The target was the addiction module toxin RelE from an unclassified Quinella.

Target sequence: MQIIPTKKFNDDVEFYIRKKKFLKIHADIKTVTDELEKGNFVGDRLEGLDLPENTAAYKVLVANSSANVGKSHGFRLIYYLAIADEIYLLAIYSKKDDIRVVSDKRIEQLIEILLRPEEE

Starting minibinder sequence: SEERYDRAFDESERFLRELKEEVEEEIAAAGLSRRERRRRRFSRYYVVQMAADLMLLGLLREVYEEEAREQ

Folding the sequences together gives this model.
């Protein structure tokens, strides 16, 4: 499996480091990416999304160790299992940041960006 | 002090910016398609971001230790 962070995901991580000072977020993310590298698609499969056949989106609960909170009050990490054994990290948000919660519609938009042909 | 902590954040941010510039030079030299450049860019950015965050953690530890000695 190849794990590919996206711009949105990197921006989210930078926000939590720089603005919220959650300095351990990379270690928290590693708990998920270690499982994904083994082929274990942790979290809940998101249903009802308009996605290409044989692909799926997942939401996984992640502890926020910087804030000493477990998975139920920590981060939500959204990832997309694409064709060809590629996993795109789409977004990460803290449950406590209402304005950063990623909706199903936003998830579809993030995936559309990945699938859109680049201008050449 | 707050000033020392703020300087540590600024220093790591500058370091990250420099690393991102190096990534852009590598990508520009590689002869990749626009899609391949985008994928490489953000994978590389995550790695260099982690390096800068580890540097930040070390700098903050040093600030803490220096201020503890001055008490």
């Amino acid at each position: 499996m190849q794990i590919i962070p996206t711009k949105k995901f990197n921006d989210d991580v930078e926000f939590y480091i720089r603005k919220k000072k959650f300095l351990k977020i990379h270690a928290d993310i590693k708990t998920v990416t270690d499982e994904l590298e083994k082929g274990n698609f942790v979290g809940d499969r998101l249903e009802g999304l308009d996605l290409p056949e044989n692909t799926a989106a997942y939401k996984v609960l992640v502890a926020n160790s910087s804030a000493n909170v477990g998975k139920s009050h920590g981060f939500r990490l959204i990832y997309y299992l694409a064709i060809a054994d590629e996993i795109y990290l789409l977004a990460i948000y803290s449950k406590k940041d209402d304005i950063r919660v990623v909706s199903d519609k936003r998830i579809e938009q993030l995936i559309e960006i990945l699938l859109r042909p680049e201008e050449e | 002090s707050e000033e020392r902590y703020d300087r540590a954040f600024d220093e790591s941010e500058r370091f990250l910016r420099e690393l991102k510039e190096e990534v852009e030079e590598e990508i520009a030299a590689a002869g990749l398609s626009r899609r391949e450049r985008r994928r490489r860019r953000f994978s590389r950015y995550y790695v260099v971001q982690m390096a800068a965050d580890l540097m930040l953690l070390g700098l903050l530890r040093e600030v803490y230790e220096e201020e503890a000695r001055e008490q």

Every structure and binding outcome here came from computed predictions of the interface, not from measurement.

The replacement F42D changed a residue in the binder's second helix that lay against target T6 and K7 and hydrogen-bonded through its backbone to target N10. As a variant of the starting design, F42D was a stronger predicted binder, and it became the baseline. D42 kept those contacts and added a hydrogen bond to the backbone of target K7. A carboxylate can accept a bond from a backbone amide as a phenyl ring cannot, which probably explained the gain.

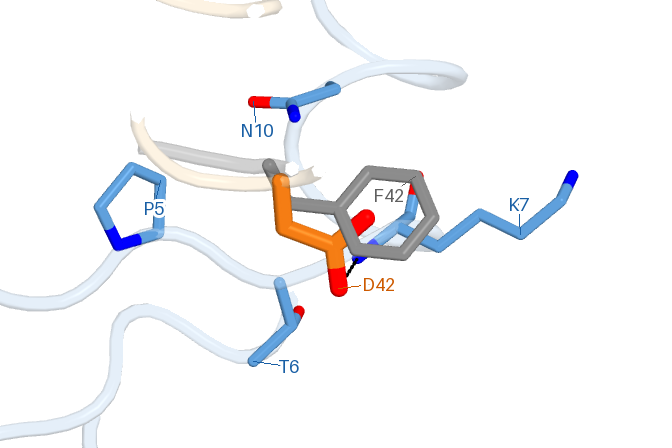
F42D beside target P5, T6, K7 and N10, with the old side chain in gray, the new one in orange and target residues in blue. Throughout, dashed lines are the polar contacts of just the one model drawn; the text goes by what most predictions agree on, which may be fewer bonds.

K20Q, in the binder's first helix, replaced a lysine that formed a salt bridge with target E14. In models of the complex, the variant bound about as favorably as the baseline and was not kept. Q20 found no lasting partner, and binder R35 lost a hydrogen bond to the backbone of target R116. The salt bridge apparently added little, as is common for charge pairs exposed to water.

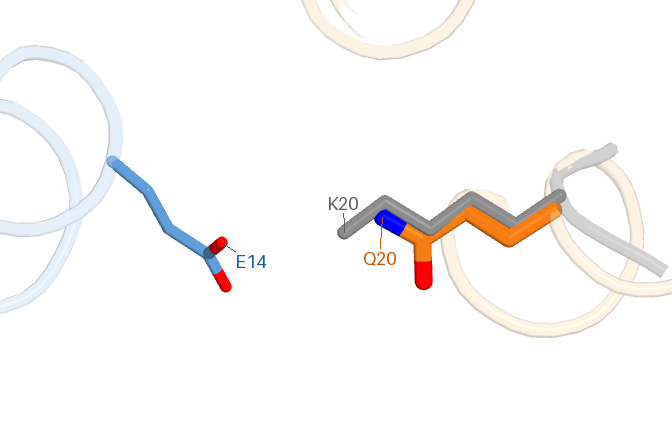
Binder replacement K20Q beside target E14.

F9S replaced a first-helix ring that rested on target K21, at a position whose backbone hydrogen-bonded to target R18. Introducing it brought no real shift in predicted binding, and the baseline stood. Binder S9 kept the backbone bond and made another to target R18, while the K21 contact and the salt bridge from binder K20 to target E14 disappeared. The gain may have offset the losses.

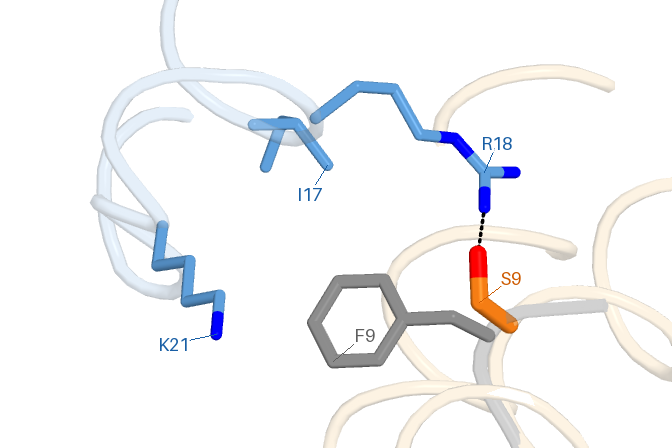
Binder replacement F9S with target I17, R18 and K21.

L56E changed a second-helix leucine that only grazed target I17, R18 and L23. Carrying it, the binder was predicted to attach far less firmly, so leucine stayed. The variant could not be placed reliably on the target, leaving its contacts unknown. A charge near the nonpolar target residues I17 and L23 may have been costly, however light the original contact.

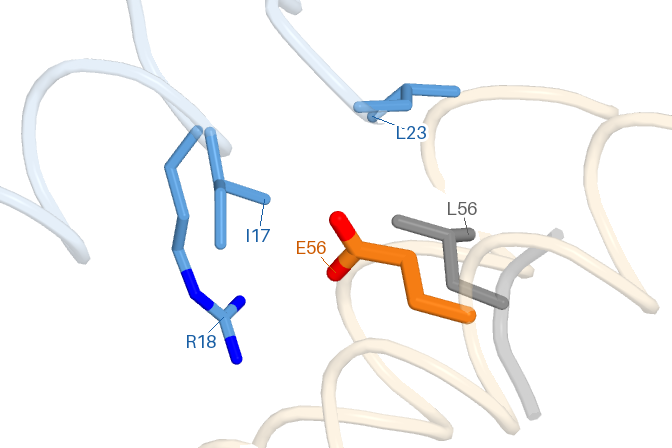
Binder replacement L56E near target I17, R18 and L23.

Q49P replaced a second-helix glutamine that leaned on target E14. This variant was a much weaker predicted binder than the baseline and was dropped. No dependable arrangement of the complex emerged. Proline lacks the amide hydrogen needed within a helix, so it probably distorted the segment bearing most of the interface.

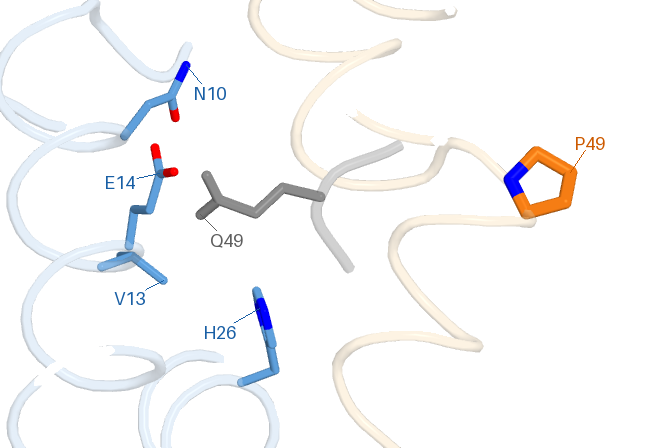
Q49P laid onto the baseline pose, with target N10, V13, E14 and H26.

L16P altered a first-helix leucine in marginal contact with target E14 and R18. In the modelled complex, the variant bound far less favorably than the baseline and was set aside. P16 held no persistent contact, and three links vanished elsewhere: binder F9 to target R18, binder K20 to target E14, and binder R35 to target R116. Such scattered losses suggested that proline had disturbed the helix and the way the binder sat.

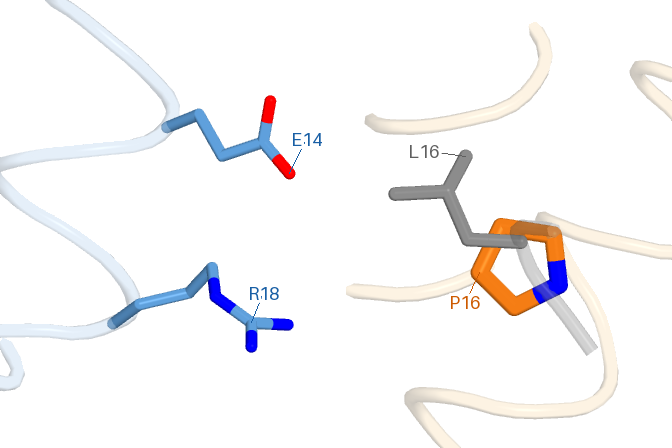
Binder replacement L16P with target E14 and R18.

Y46M replaced a second-helix tyrosine that nestled among target P5, F9, N10 and H26 and hydrogen-bonded to that histidine. Introducing it produced a steep decline in predicted binding, and the baseline was unchanged. The variant's position on the target was too uncertain to read. A flexible methionine, although hydrophobic, presumably could not stand in for a broad, rigid ring.

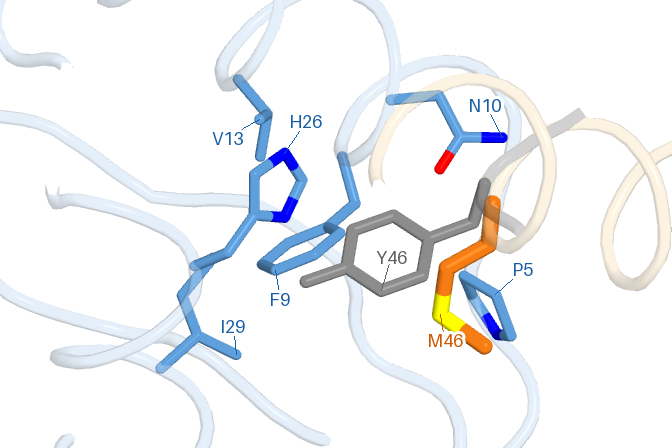
Y46M laid onto the baseline pose, with target P5, F9, N10, V13, H26 and I29.

Q49S returned to the binder glutamine lying against target E14. With serine there, the binder was expected to attach more firmly, and Q49S joined F42D in the baseline. S49 hydrogen-bonded to target H26, and the surrounding contacts shifted. Binder F9 and D53 reached target L23, while binder Y46 traded target N10 for I29. Binder D53 also gave up its salt bridge to target R18 and its hydrogen bond to H26. The smaller side chain may have let the binder settle against these nonpolar residues, outweighing the lost polar links.

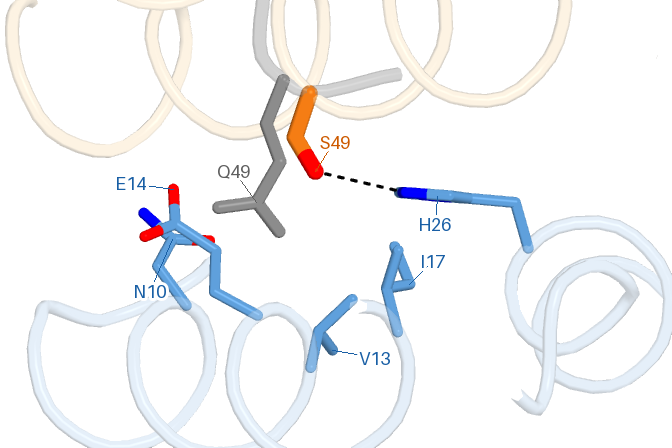
Binder replacement Q49S among target N10, V13, E14, I17 and H26.

R39K changed a second-helix arginine that had three target partners: Q2 by a hydrogen bond, I4 by packing and E86 by a salt bridge. As a variant of the baseline, it was a weaker predicted binder and was not adopted. K39 held on to I4 and E86 but lost Q2. Elsewhere, binder D53 regained its bonds to target R18 and H26, binder F9 and D53 left target L23, and binder S49 lost target H26. Lysine preserved the charge but probably could not span the same partners as arginine's wider guanidinium group.

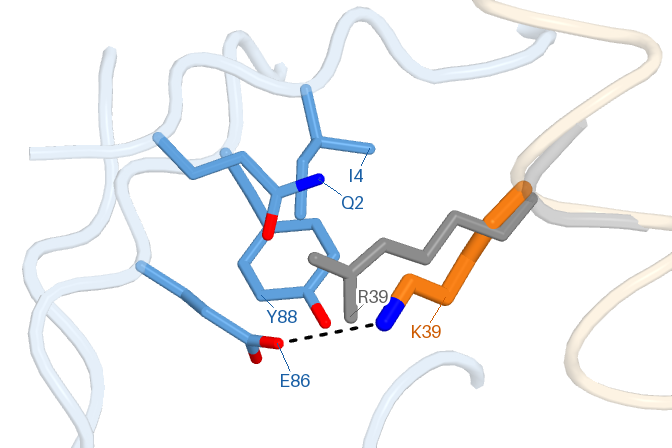
Binder replacement R39K with target Q2, I4, E86 and Y88.

Y46F removed the hydroxyl from the binder tyrosine, which by then touched target P5, F9, H26 and I29 and still hydrogen-bonded to H26. In the computed complex, this variant bound more favorably than the baseline, and it was carried forward with F42D and Q49S. F46 kept all the packing, and the backbone of binder M50 gained a hydrogen bond to target H26. The ring seemed to be what mattered, and removing the hydroxyl may have freed the histidine for another partner.

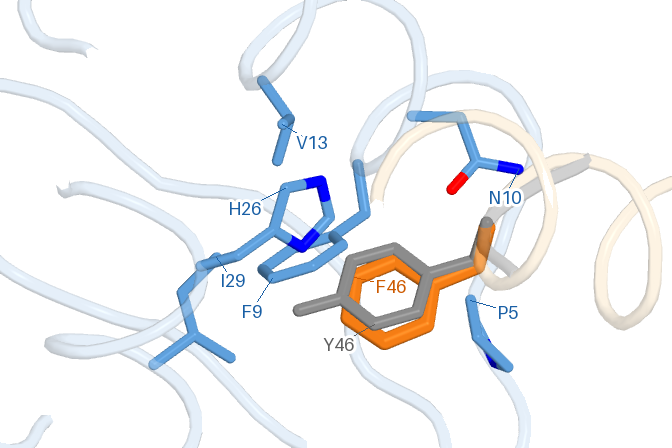
Binder replacement Y46F among target P5, F9, N10, V13, H26 and I29.

F9Y added a hydroxyl to the binder's first-helix ring, which lay on target K21 and L23. Introducing it left predicted binding essentially unchanged, and phenylalanine was retained. Y9 touched K21 but no longer L23. Together with the serine variant, this suggested a tolerant position.

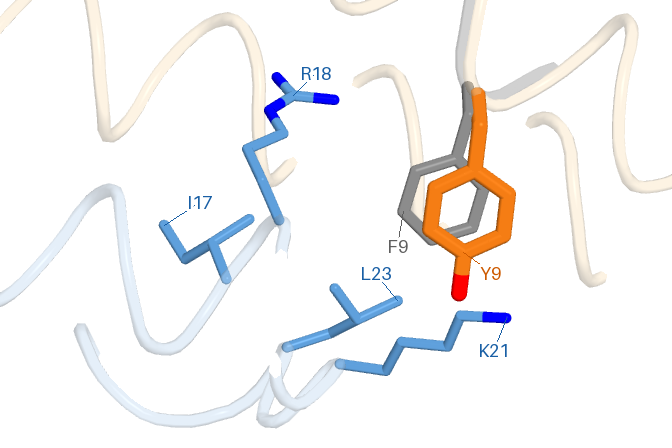
Binder replacement F9Y near target I17, R18, K21 and L23.

R14A shortened a first-helix arginine that had no regular contact with the target. Carrying it, the binder was predicted to attach about as firmly as before, so the baseline stayed. A14 made no lasting contact either, and the charge there appeared dispensable.

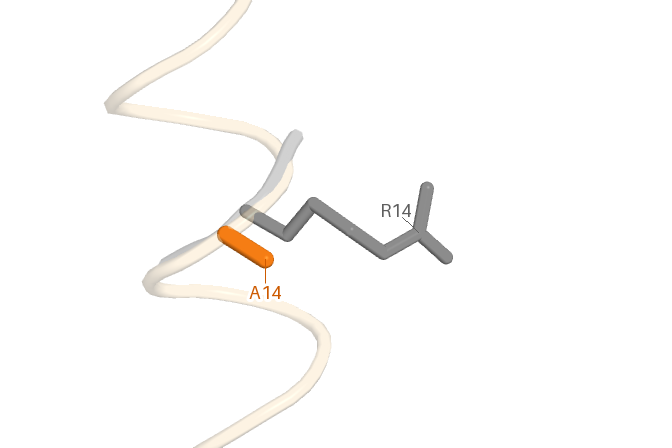
Binder replacement R14A, with no target residue close enough to draw.

E21A replaced a first-helix glutamate that likewise lacked a stable target partner. The variant was predicted to be about as effective a binder as the baseline and was not taken up. Alanine also stayed out of the interface, and it probably maintained the helix well.

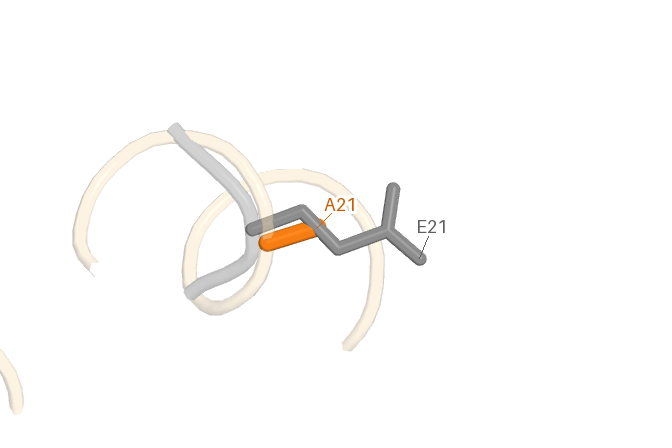
Binder replacement E21A, with no target residue near enough to show.

F46Q put a polar amide in place of the binder ring seated against target P5, F9, H26 and I29. In the models, the variant bound much less favorably than the baseline and was discarded. No trustworthy placement was found for it. Glutamine was probably a poor match for this largely nonpolar patch, offering no flat ring and paying a price to shed water.

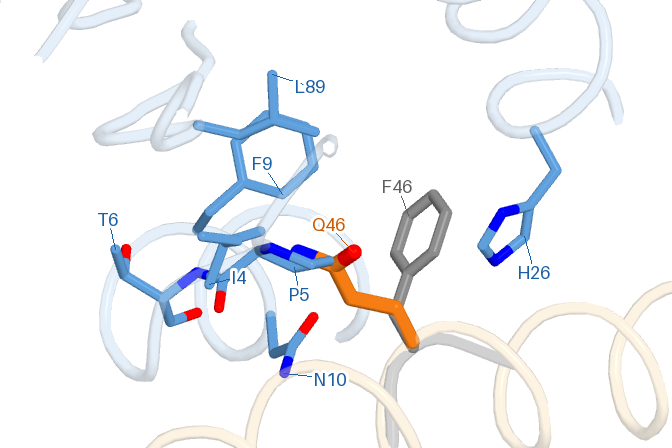
F46Q laid onto the baseline pose, with target I4, P5, T6, F9, N10, H26 and L89.

F46L exchanged the same ring, with the same target neighbors, for a branched aliphatic side chain. Introducing it caused a large drop in predicted binding, so F46 remained. L46 touched target P5, F9 and H26 but not I29. Contacts from binder F9 to target L23, binder R39 to target I4 and binder S49 to target E14 were also lost, although binder K20 paired with target E14 and binder R34 packed against target E118. Taken with methionine and glutamine, leucine suggested that this site needed the size and shape of an aromatic ring as well as hydrophobicity.

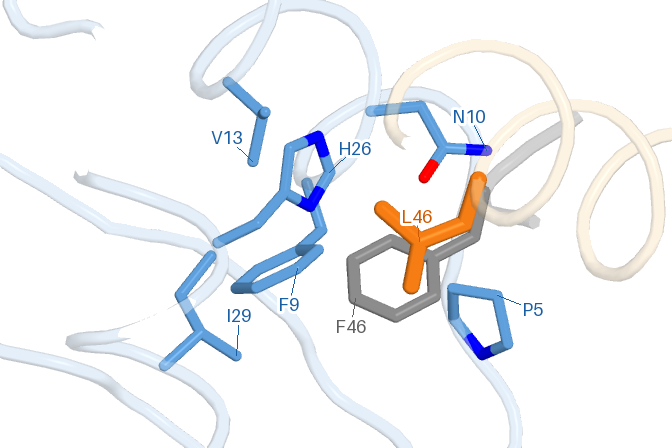
Binder replacement F46L among target P5, F9, N10, V13, H26 and I29.

R39K was tried again, on the baseline that now included F46, where the binder arginine still engaged target Q2, I4 and E86. With lysine, the binder was expected to attach far less firmly, and arginine was kept. K39 retained only the salt bridge to E86. Losing I4 as well as Q2 may have accounted for the larger penalty this time.

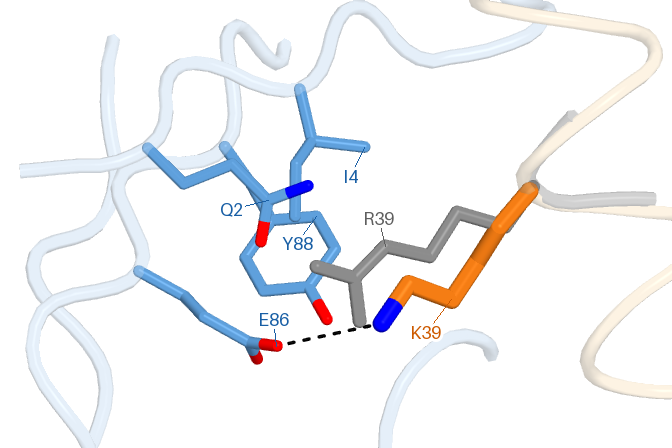
Binder replacement R39K beside target Q2, I4, E86 and Y88.

D53N neutralized a second-helix aspartate that sat against target I17, L23 and H26. As a variant of the baseline, it was a roughly equal predicted binder and was not carried forward. N53 still touched I17 and hydrogen-bonded to the backbone of L23, but no longer packed against L23 or H26. The aspartate had no salt bridge in this baseline, which may be why its charge mattered little.

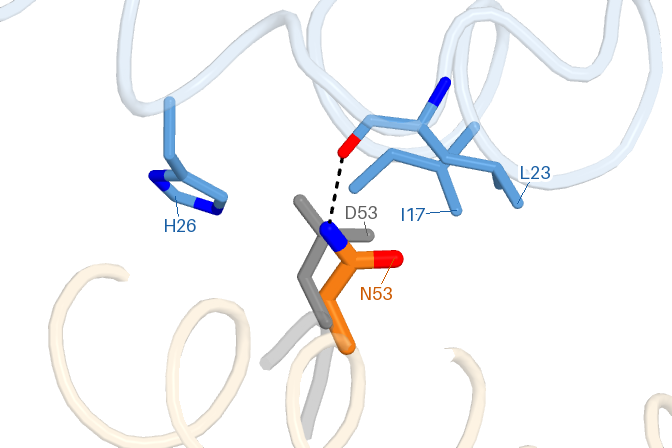
Binder replacement D53N with target I17, L23 and H26.

E13G removed a first-helix side chain that just brushed target R18. In the modelled complex, the variant bound about as favorably as the baseline, which was left as it was. G13 had the same faint contact. Glycine tends to loosen helices, but any such cost did not show here.

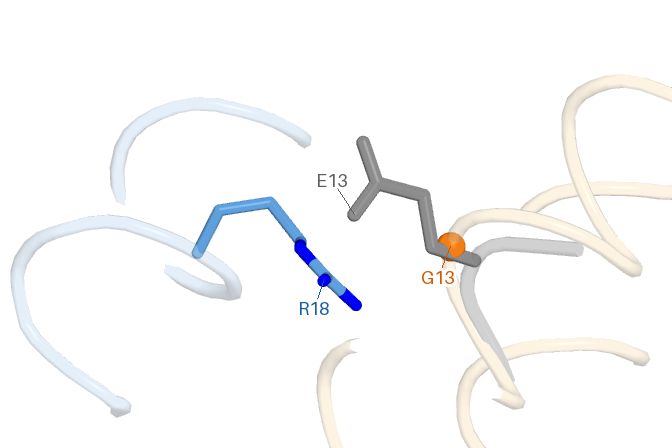
Binder replacement E13G near target R18.

R34A replaced an arginine at the start of the second helix that hydrogen-bonded to the backbone of target E119 and, through its own backbone, to target E118. Introducing it gave no appreciable shift in predicted binding, and it was not kept. A34 lost the E119 bond but preserved the one to E118 and rested against that residue. The main chain may have supplied the useful contact at this position.

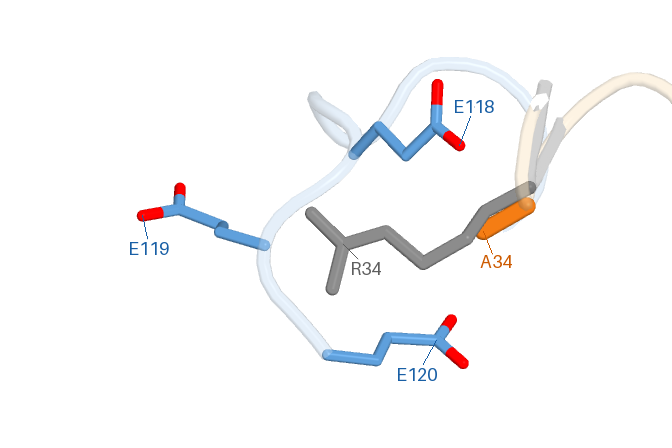
Binder replacement R34A with target E118, E119 and E120.

The best design combined F42D, Q49S and Y46F. It had a confidently modelled interface and was predicted to bind far better than the starting design.

Final sequence: SEERYDRAFDESERFLRELKEEVEEEIAAAGLSRRERRRRRDSRYFVVSMAADLMLLGLLREVYEEEAREQ

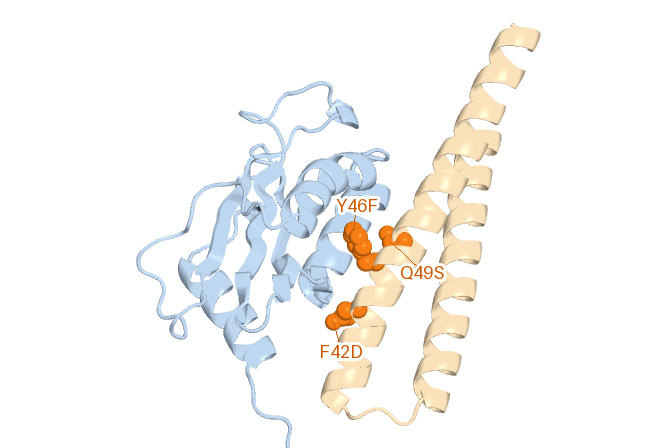
The whole final complex, with the target in pale blue, the binder in pale orange and the side chains from F42D, Y46F and Q49S as orange spheres.

Against this target, the predictions favored an interface carried mainly by the binder's second helix. Position 46 called for an aromatic ring against target P5, F9, H26 and I29, with phenylalanine ahead of tyrosine. Position 39 did better with arginine, which reached target Q2, I4 and E86 together. Small polar side chains suited two further sites: aspartate at 42, bonding to the backbone of target K7, and serine at 49, bonding to target E14 and H26. Binder positions 9, 13, 14, 20, 21, 34 and 53 tolerated the replacements tried without a predicted gain. The predictions argued against methionine, leucine or glutamine at 46, lysine at 39, glutamate in place of the leucine at 56 beside target L23, and proline within the helices at 16 or 49.